Biochemist: The target is a protein from prophage PssSM-02, possibly a single domain: MSELTDRQRAAIEMFEAAAQTASDIVNKPADEIVETGSGPSPTLLALAKMITDLSGGLLLPRKKVTPSAGAALALDVAYTAGVSFFDVTLDEPQCALSFLNADVPAGYTWSFTVRLRQGTGANKITFPANVHWPSKRPPVLAYDAGAADVLTFMSDDNGWLGFSDGSWFDVSFPA

The starting design is a 78-residue minibinder: SKREERRRIVKEYVDRILESMKEVAKLLRVAKKALKQVSSSGDKKQARAMINALRDIDSKFEIAKTELIESTEELDRQ

This is the structural model for those sequences.
Amino acid sequence: MSELTDRQRAAIEMFEAAAQTASDIVNKPADEIVETGSGPSPTLLALAKMITDLSGGLLLPRKKVTPSAGAALALDVAYTAGVSFFDVTLDEPQCALSFLNADVPAGYTWSFTVRLRQGTGANKITFPANVHWPSKRPPVLAYDAGAADVLTFMSDDNGWLGFSDGSWFDVSFPA
Amino acid sequence: SKREERRRIVKEYVDRILESMKEVAKLLRVAKKALKQVSSSGDKKQARAMINALRDIDSKFEIAKTELIESTEELDRQ
């Protein structure tokens, strides 16, 4: 090894560094990012997890529970996340709702459902401005603690169509 | 001669490294093929980032391989 020329040694070191980067991509956990000469790269396990999550969302869509909405709640509505039901408990007098990652490719549609549970009663919500409601009015929520409203949102060219699926169900939805 | 024995030892070491480079290149080809499938059906941004990283790695392998071969051939001419 001490008998290698400087050129040979430099070539071997370049190969070893690149090989280590390749090994990191193949072997590191899904939650790590590998820095490379072309910028950050996900690991192979991260991509495998994305494929599994996408496949699961197409066959058995996910539910996400938010036990405390707070004064502002952003829902990740990406179709690639595969969440079709958001179970949200309102616990502030007012909550500003927003949709993150709401892009849907042209020629496709996505929809999801939100249950808005009254955590403390009289909890209000403000919907994103690009949600369009039947009769030009957003729904008026049930106001008793333990009551809930179920709403469906369907992607459209001008944002989202919002629909109230119902309120005042014959059971209570405690927090 | 002693000089000839040193050259032989170095060449054997270089040959083993070149063989290791071939095996890694095979793995990279398989990974790149699989990523093309993911890029067409899934999150294109992350799959593209990994494809670009593998292309960068493959380029560095070719540069290192070429330089190792050439520098070893230069040693033979001495």
């Amino acid at each position: 090894m001490s008998e290698l020329t400087d050129r040979q040694r430099a070539a071997i070191e370049m190969f070893e560094a690149a090989a280590q980067t390749a090994s990191d991509i193949v072997n590191k956990p899904a939650d790590e990012i590998v820095e490379t000469g072309s910028g950050p790269s996900p690991t192979l396990l991260a991509l495998a997890k994305m494929i599994t999550d996408l496949s699961g969302g197409l066959l058995l869509p996910r539910k996400k529970v938010t036990p405390s909405a707070g004064a502002a709640l952003a829902l990740d509505v990406a179709y690639t996340a595969g969440v079709s039901f958001f179970d949200v408990t309102l616990d502030e007098p007012q909550c500003a709702l927003s949709f993150l990652n709401a892009d849907v490719p042209a020629g496709y549609t996505w929809s999801f459902t939100v249950r808005l549970r009254q955590g403390t009663g009289a909890n209000k919500i403000t919907f994103p401005a690009n949600v369009h409601w039947p009769s030009k009015r957003p729904p008026v929520l049930a106001y008793d603690a333990g009551a809930a409203d179920v709403l469906t949102f369907m992607s459209d060219d001008n944002g989202w169509l919002g629909f109230s699926d119902g309120s005042w169900f014959d059971v209570s939805f405690p927090a | 001669s002693k000089r000839e024995e040193r050259r032989r030892i170095v060449k054997e070491y270089v040959d083993r490294i070149l063989e290791s480079m071939k095996e890694v290149a095979k793995l990279l080809r398989v990974a790149k093929k699989a990523l093309k499938q993911v890029s067409s059906s899934g999150d294109k941004k992350q799959a593209r980032a990994m494809i670009n990283a593998l292309r960068d790695i493959d380029s560095k392998f070719e540069i290192a391989k070429t330089e190792l071969i050439e520098s070893t051939e230069e040693l033979d001419r001495q």

What does the site look like?

Structural biologist: It is mostly helical and nonpolar, including target A11, I12, M14, F15, A18, I25, L47 and M50. Target E3, R7 and Q8 form a polar end, and a loop contributes T36 through T43. The binder covers this with two helices. All structures and outcomes here are computed, not measured, and real binding may differ.

Biochemist: What happens with D56E/L75A in the binder's second helix?

Structural biologist: Predicted affinity is about level, so the starting design remains the parent. Binder D56 rests against target G37, and L75 grazes target Q8. The variant cannot be placed reliably, so its contacts are unknown.

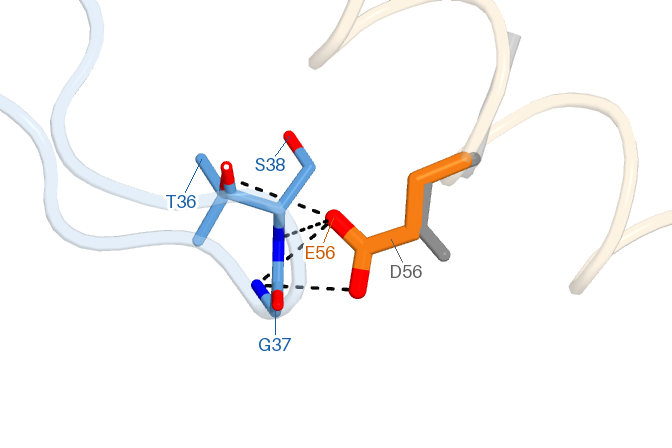
Binder D56E near target T36, G37 and S38, with the old side chain gray, the new one orange and target residues blue. These views use one predicted model apiece and draw its polar contacts as dashes; only those that persist from model to model count as bonds in the text.

Biochemist: And V24A/A49K, one replacement in each helix?

Structural biologist: Predicted affinity increases, and this variant becomes the parent. Binder V24 brushes target F15, whereas A24 has no consistent partner. K49, like the alanine, only skims the target loop around P40 to P42. Binder V38 gains contact with target L47, but the contacts do not clearly explain the improvement or single out either replacement.

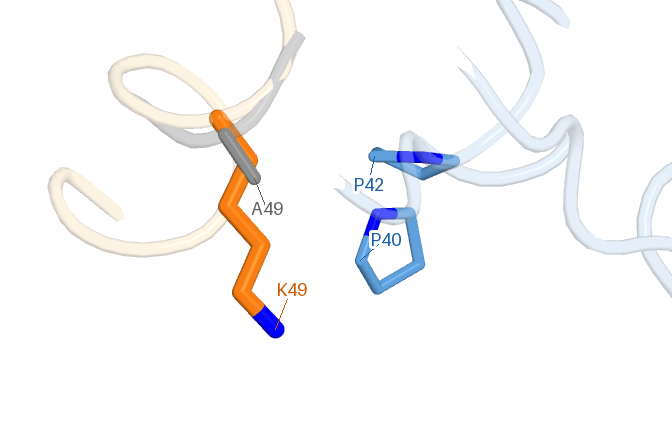
Binder A49K beside target P40 and P42.

Biochemist: What about M21K/A47V, again one in each helix?

Structural biologist: Computed binding goes up sharply, making this the new parent. Binder M21 lies against target F15, while K21 has no stable contact. V47 lightly meets target L47, as the alanine does, and also target M50.

The first helix changes partners: Y13 leaves target M1 and L4, and I17 leaves target I12, while K2 and E5 reach target E3 and R6 reaches target Q8. Perhaps a charged lysine disfavors the spot beside F15 and the helix settles differently, but neither replacement is tested alone.

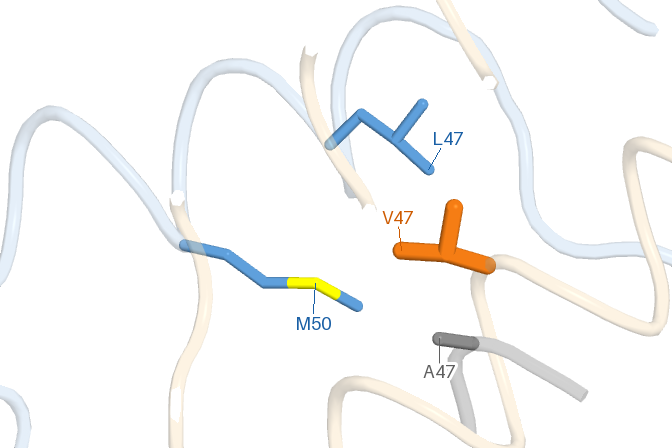
Binder A47V near target L47 and M50, with the old binder superimposed on the new pose.

Biochemist: How does E5N/D56Q compare with that parent?

Structural biologist: It is computed to be neutral and is not kept. In the first helix, N5 retains the glutamate's contact with target E3. The longer Q56 goes beyond touching target G37 to hydrogen bond with the backbone of G37 and S38. Such bonds may only repay the cost of displacing water.

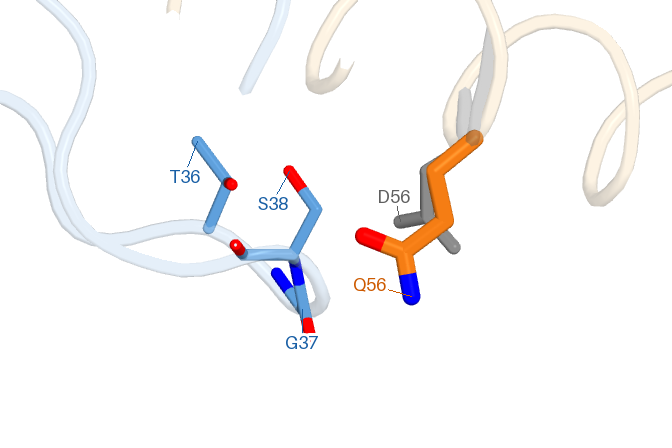
Binder D56Q alongside target T36, G37 and S38.

Biochemist: And S39R/T72D, in the binder's loop and second helix?

Structural biologist: Predicted binding holds steady, and the parent stays. Binder S39 hydrogen bonds to target T80; R39 instead lies against target Y79 and Y108, with a backbone hydrogen bond to Y79. D72 loses the threonine's hydrogen bond to target Q8. Gains and losses may cancel.

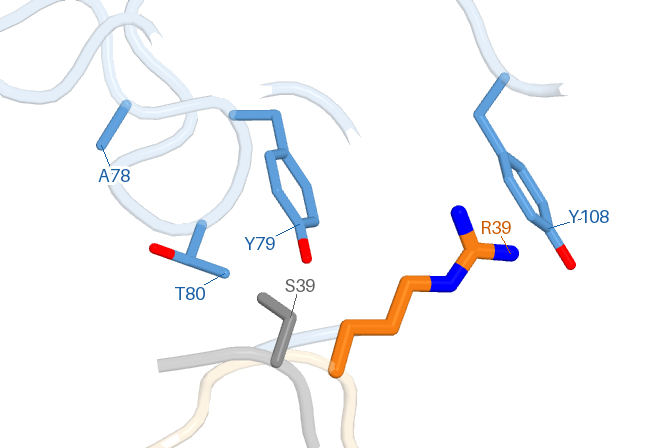
Binder S39R with target A78, Y79, T80 and Y108.

Biochemist: What does I17M/M50I do?

Structural biologist: It leaves computed affinity much the same and is set aside. Either side chain at binder position 17 contacts target F15. In the second helix, binder M50 spans target I25, P42 and L44, while the shorter, branched isoleucine keeps only P42. New contacts from binder Q46 and K49 to that proline may compensate.

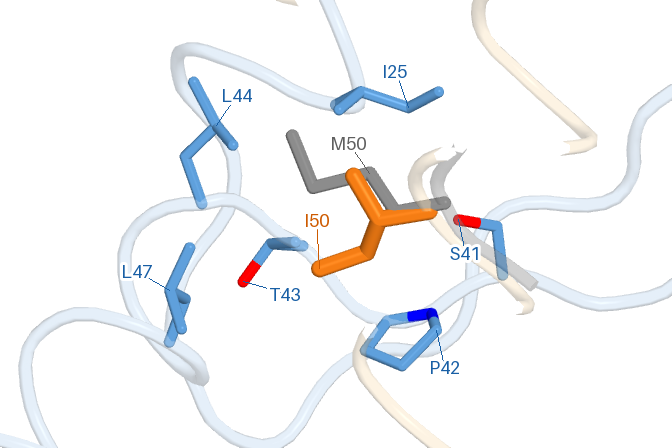
Binder M50I among target I25, P42, L44 and L47.

Biochemist: And Q46K/M50L, both in the second helix?

Structural biologist: No real change in binding is predicted, so the parent stands. Binder K46 sits against target M50, as the glutamine does. L50 keeps target I25 and P42 and trades L44 for L47, suggesting that leucine can serve this nonpolar patch too.

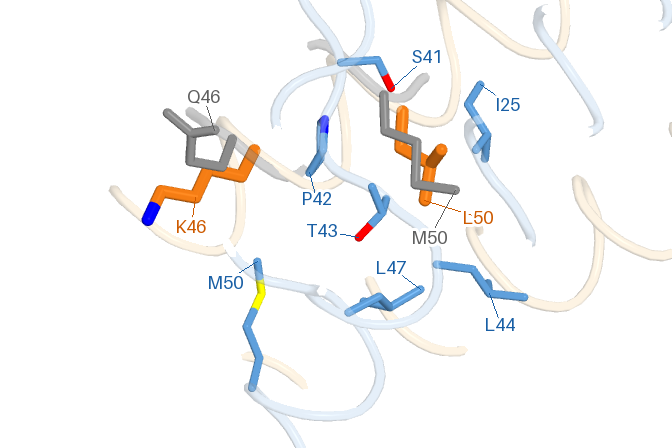
Binder Q46K/M50L with target I25, P42, L44, L47 and M50.

Biochemist: What comes of E5F/T72S?

Structural biologist: Computed binding hardly moves, and neither replacement is retained. Binder F5 touches target E3 just as the glutamate does, despite their different chemistry. S72 loses the hydrogen bond to target Q8, while neighboring S71 gains contact with that glutamine.

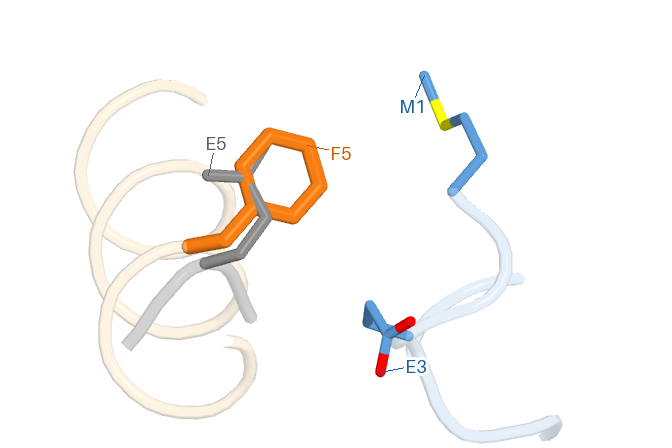
Binder E5F near target M1 and E3.

Biochemist: How about M50N/F61Y in the second helix?

Structural biologist: The pair is predicted to be neutral, leaving the parent in place. Binder N50 gives up target I25 and L44, but touches P42 and L47 and hydrogen bonds to S41 and the P42 backbone. The target loop apparently offers a polar alternative. Binder Y61 preserves the phenylalanine's contacts with target F15, A18 and A19.

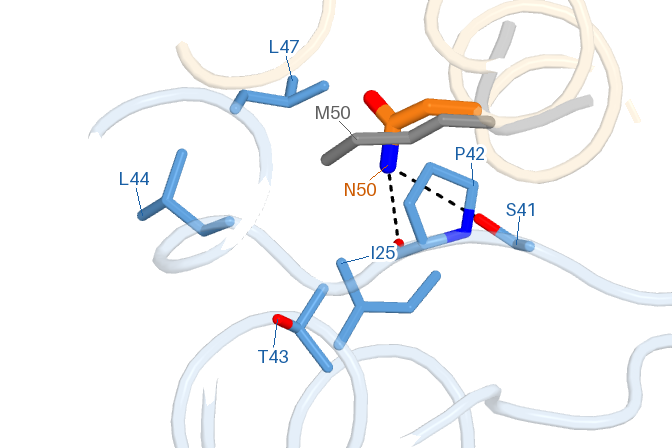
Binder M50N among target I25, S41, P42, L44 and L47.

Biochemist: And E5D/T72I?

Structural biologist: Predicted affinity is similar, so the parent continues. Binder D5 lets go of target E3, and I72 cannot make the threonine's hydrogen bond to target Q8. Binder S71 bonds to Q8 instead, which may cover the loss.

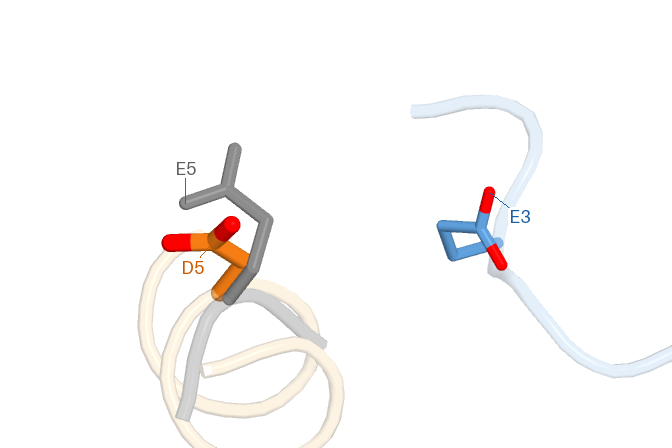
Binder E5D and target E3.

Biochemist: What about N52H/E67D in the second helix?

Structural biologist: This variant roughly ties in computed binding and is not adopted. Binder position 52 only grazes target S38 either way. D67, though shorter, keeps the glutamate's salt bridge to target R7, so either acid seems to suit.

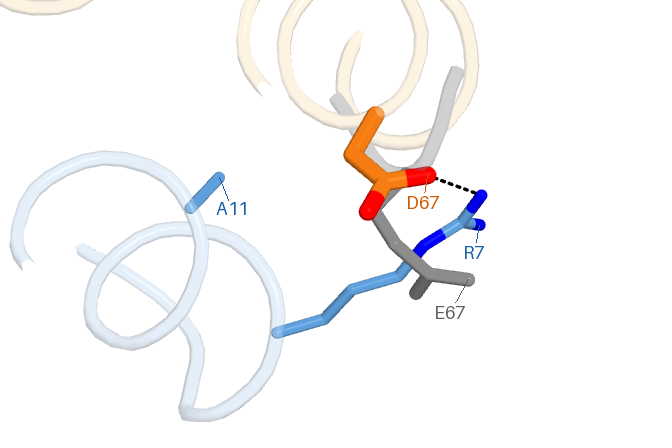
Binder E67D beside target R7 and A11.

Biochemist: And D43M/K49L, earlier in that helix?

Structural biologist: Expected binding is essentially unchanged, as is the parent. Binder M43 keeps the aspartate's contact with target M50 and adds L54. L49, like the lysine, merely skims the target loop. The added nonpolar surface brings no evident benefit.

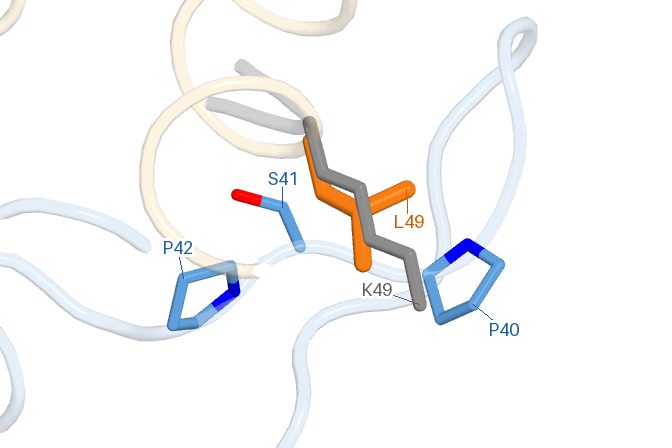
Binder K49L by target P40, S41 and P42.

Biochemist: How does K49S/L75Q fare?

Structural biologist: Modelled affinity stays level, and the variant is dropped. Binder S49 remains at the fringe of the target loop. Q75 exchanges the leucine's contact with target T5 for a hydrogen bond to target Q8, possibly an even trade.

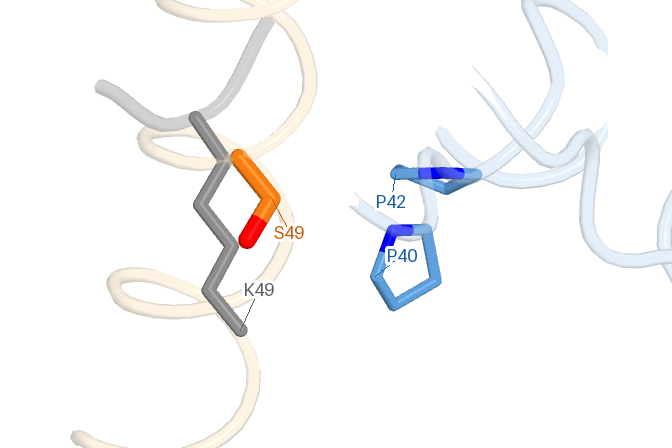
Binder K49S near target P40 and P42.

Biochemist: And R6T/E70Q, one in each helix?

Structural biologist: The computed effect is negligible, so the parent remains. Binder T6 keeps the arginine's hydrogen bond to the target E3 backbone but loses target Q8. Uncharged Q70 forfeits a salt bridge to target R7. The contacts do not show why this is tolerated, though the parent's E67 and E74 also pair with R7.

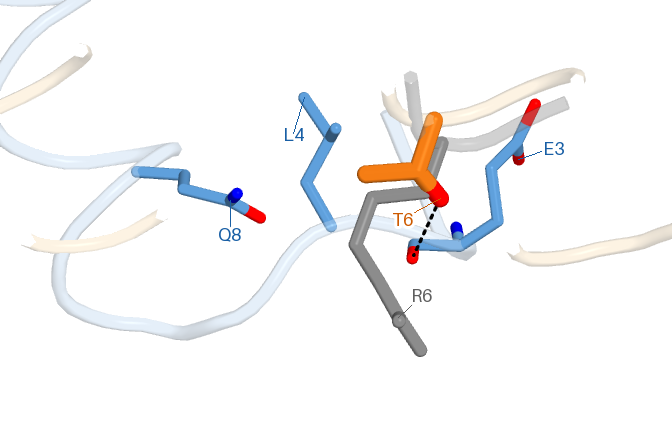
Binder R6T with target E3, L4 and Q8.

Biochemist: What happens with A64I/L68V in the second helix?

Structural biologist: It is predicted to diminish binding greatly and is not carried forward. Binder A64 sits against target F15, and L68 reaches target Q8, A11 and I12. The bulkier I64 contacts target A11, M14 and F15, while the shorter V68 loses I12 and only brushes Q8 and A11. Binder Y13 also loses its hydrogen bond to target E16, although R16 gains a salt bridge there.

Isoleucine may wedge the helices apart while valine leaves a gap, and both β-branched residues favor helices less than those they replace. Either replacement, or both, could be responsible.

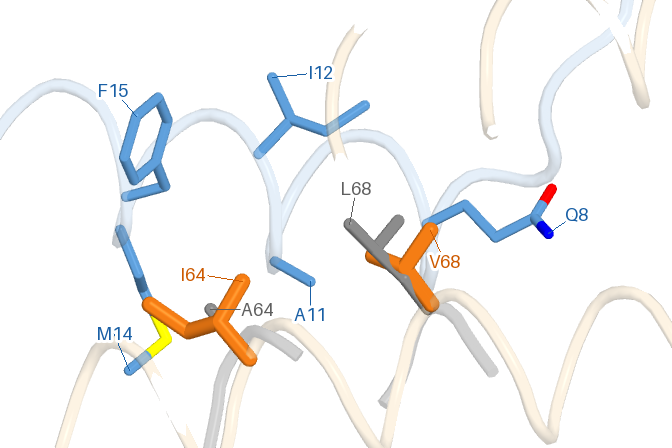
Binder A64I/L68V against target Q8, A11, I12, M14 and F15.

Biochemist: Which design comes out best overall?

Structural biologist: The one carrying M21K/V24A/A47V/A49K, with a confidently modelled interface and predicted binding far above the start: SKREERRRIVKEYVDRILESKKEAAKLLRVAKKALKQVSSSGDKKQVRKMINALRDIDSKFEIAKTELIESTEELDRQ

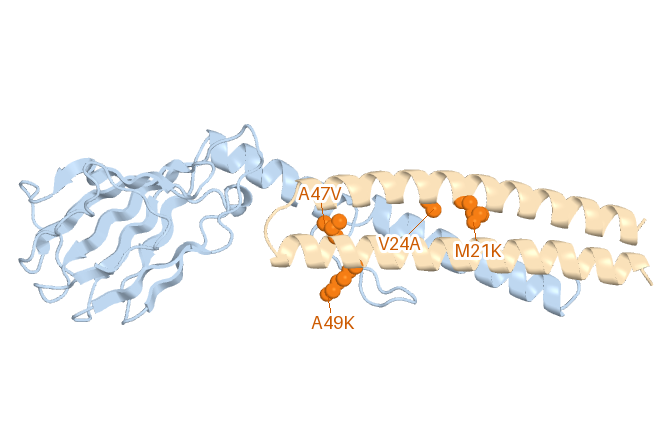
The final complex, with the target pale blue, the binder pale orange and side chains that differ from the start as orange spheres.

Biochemist: So what does this target want from a binder?

Structural biologist: The predictions favor a closely fitted nonpolar face on the second helix: I57 against target A18, T21 and A22, an aromatic residue at 61 and a small A64 against target F15, and L68 reaching target A11 and I12. From the first helix, Y13, R16 and I17 also gather around target F15. Binder K21 with V47, and A24 with K49, are favored as pairs despite little direct contact, though position 49 also tolerates leucine or serine.

Acids at binder 67, 70 and 74 complement target R7, although the charge at 70 appears dispensable. Binder position 50 accepts methionine, leucine, isoleucine or a hydrogen-bonding asparagine near target P42. Binder positions 5 and 72 are permissive, and extra peripheral contacts bring no clear predicted gain. The change to avoid, by these predictions, is adding bulk at binder 64 while shortening 68.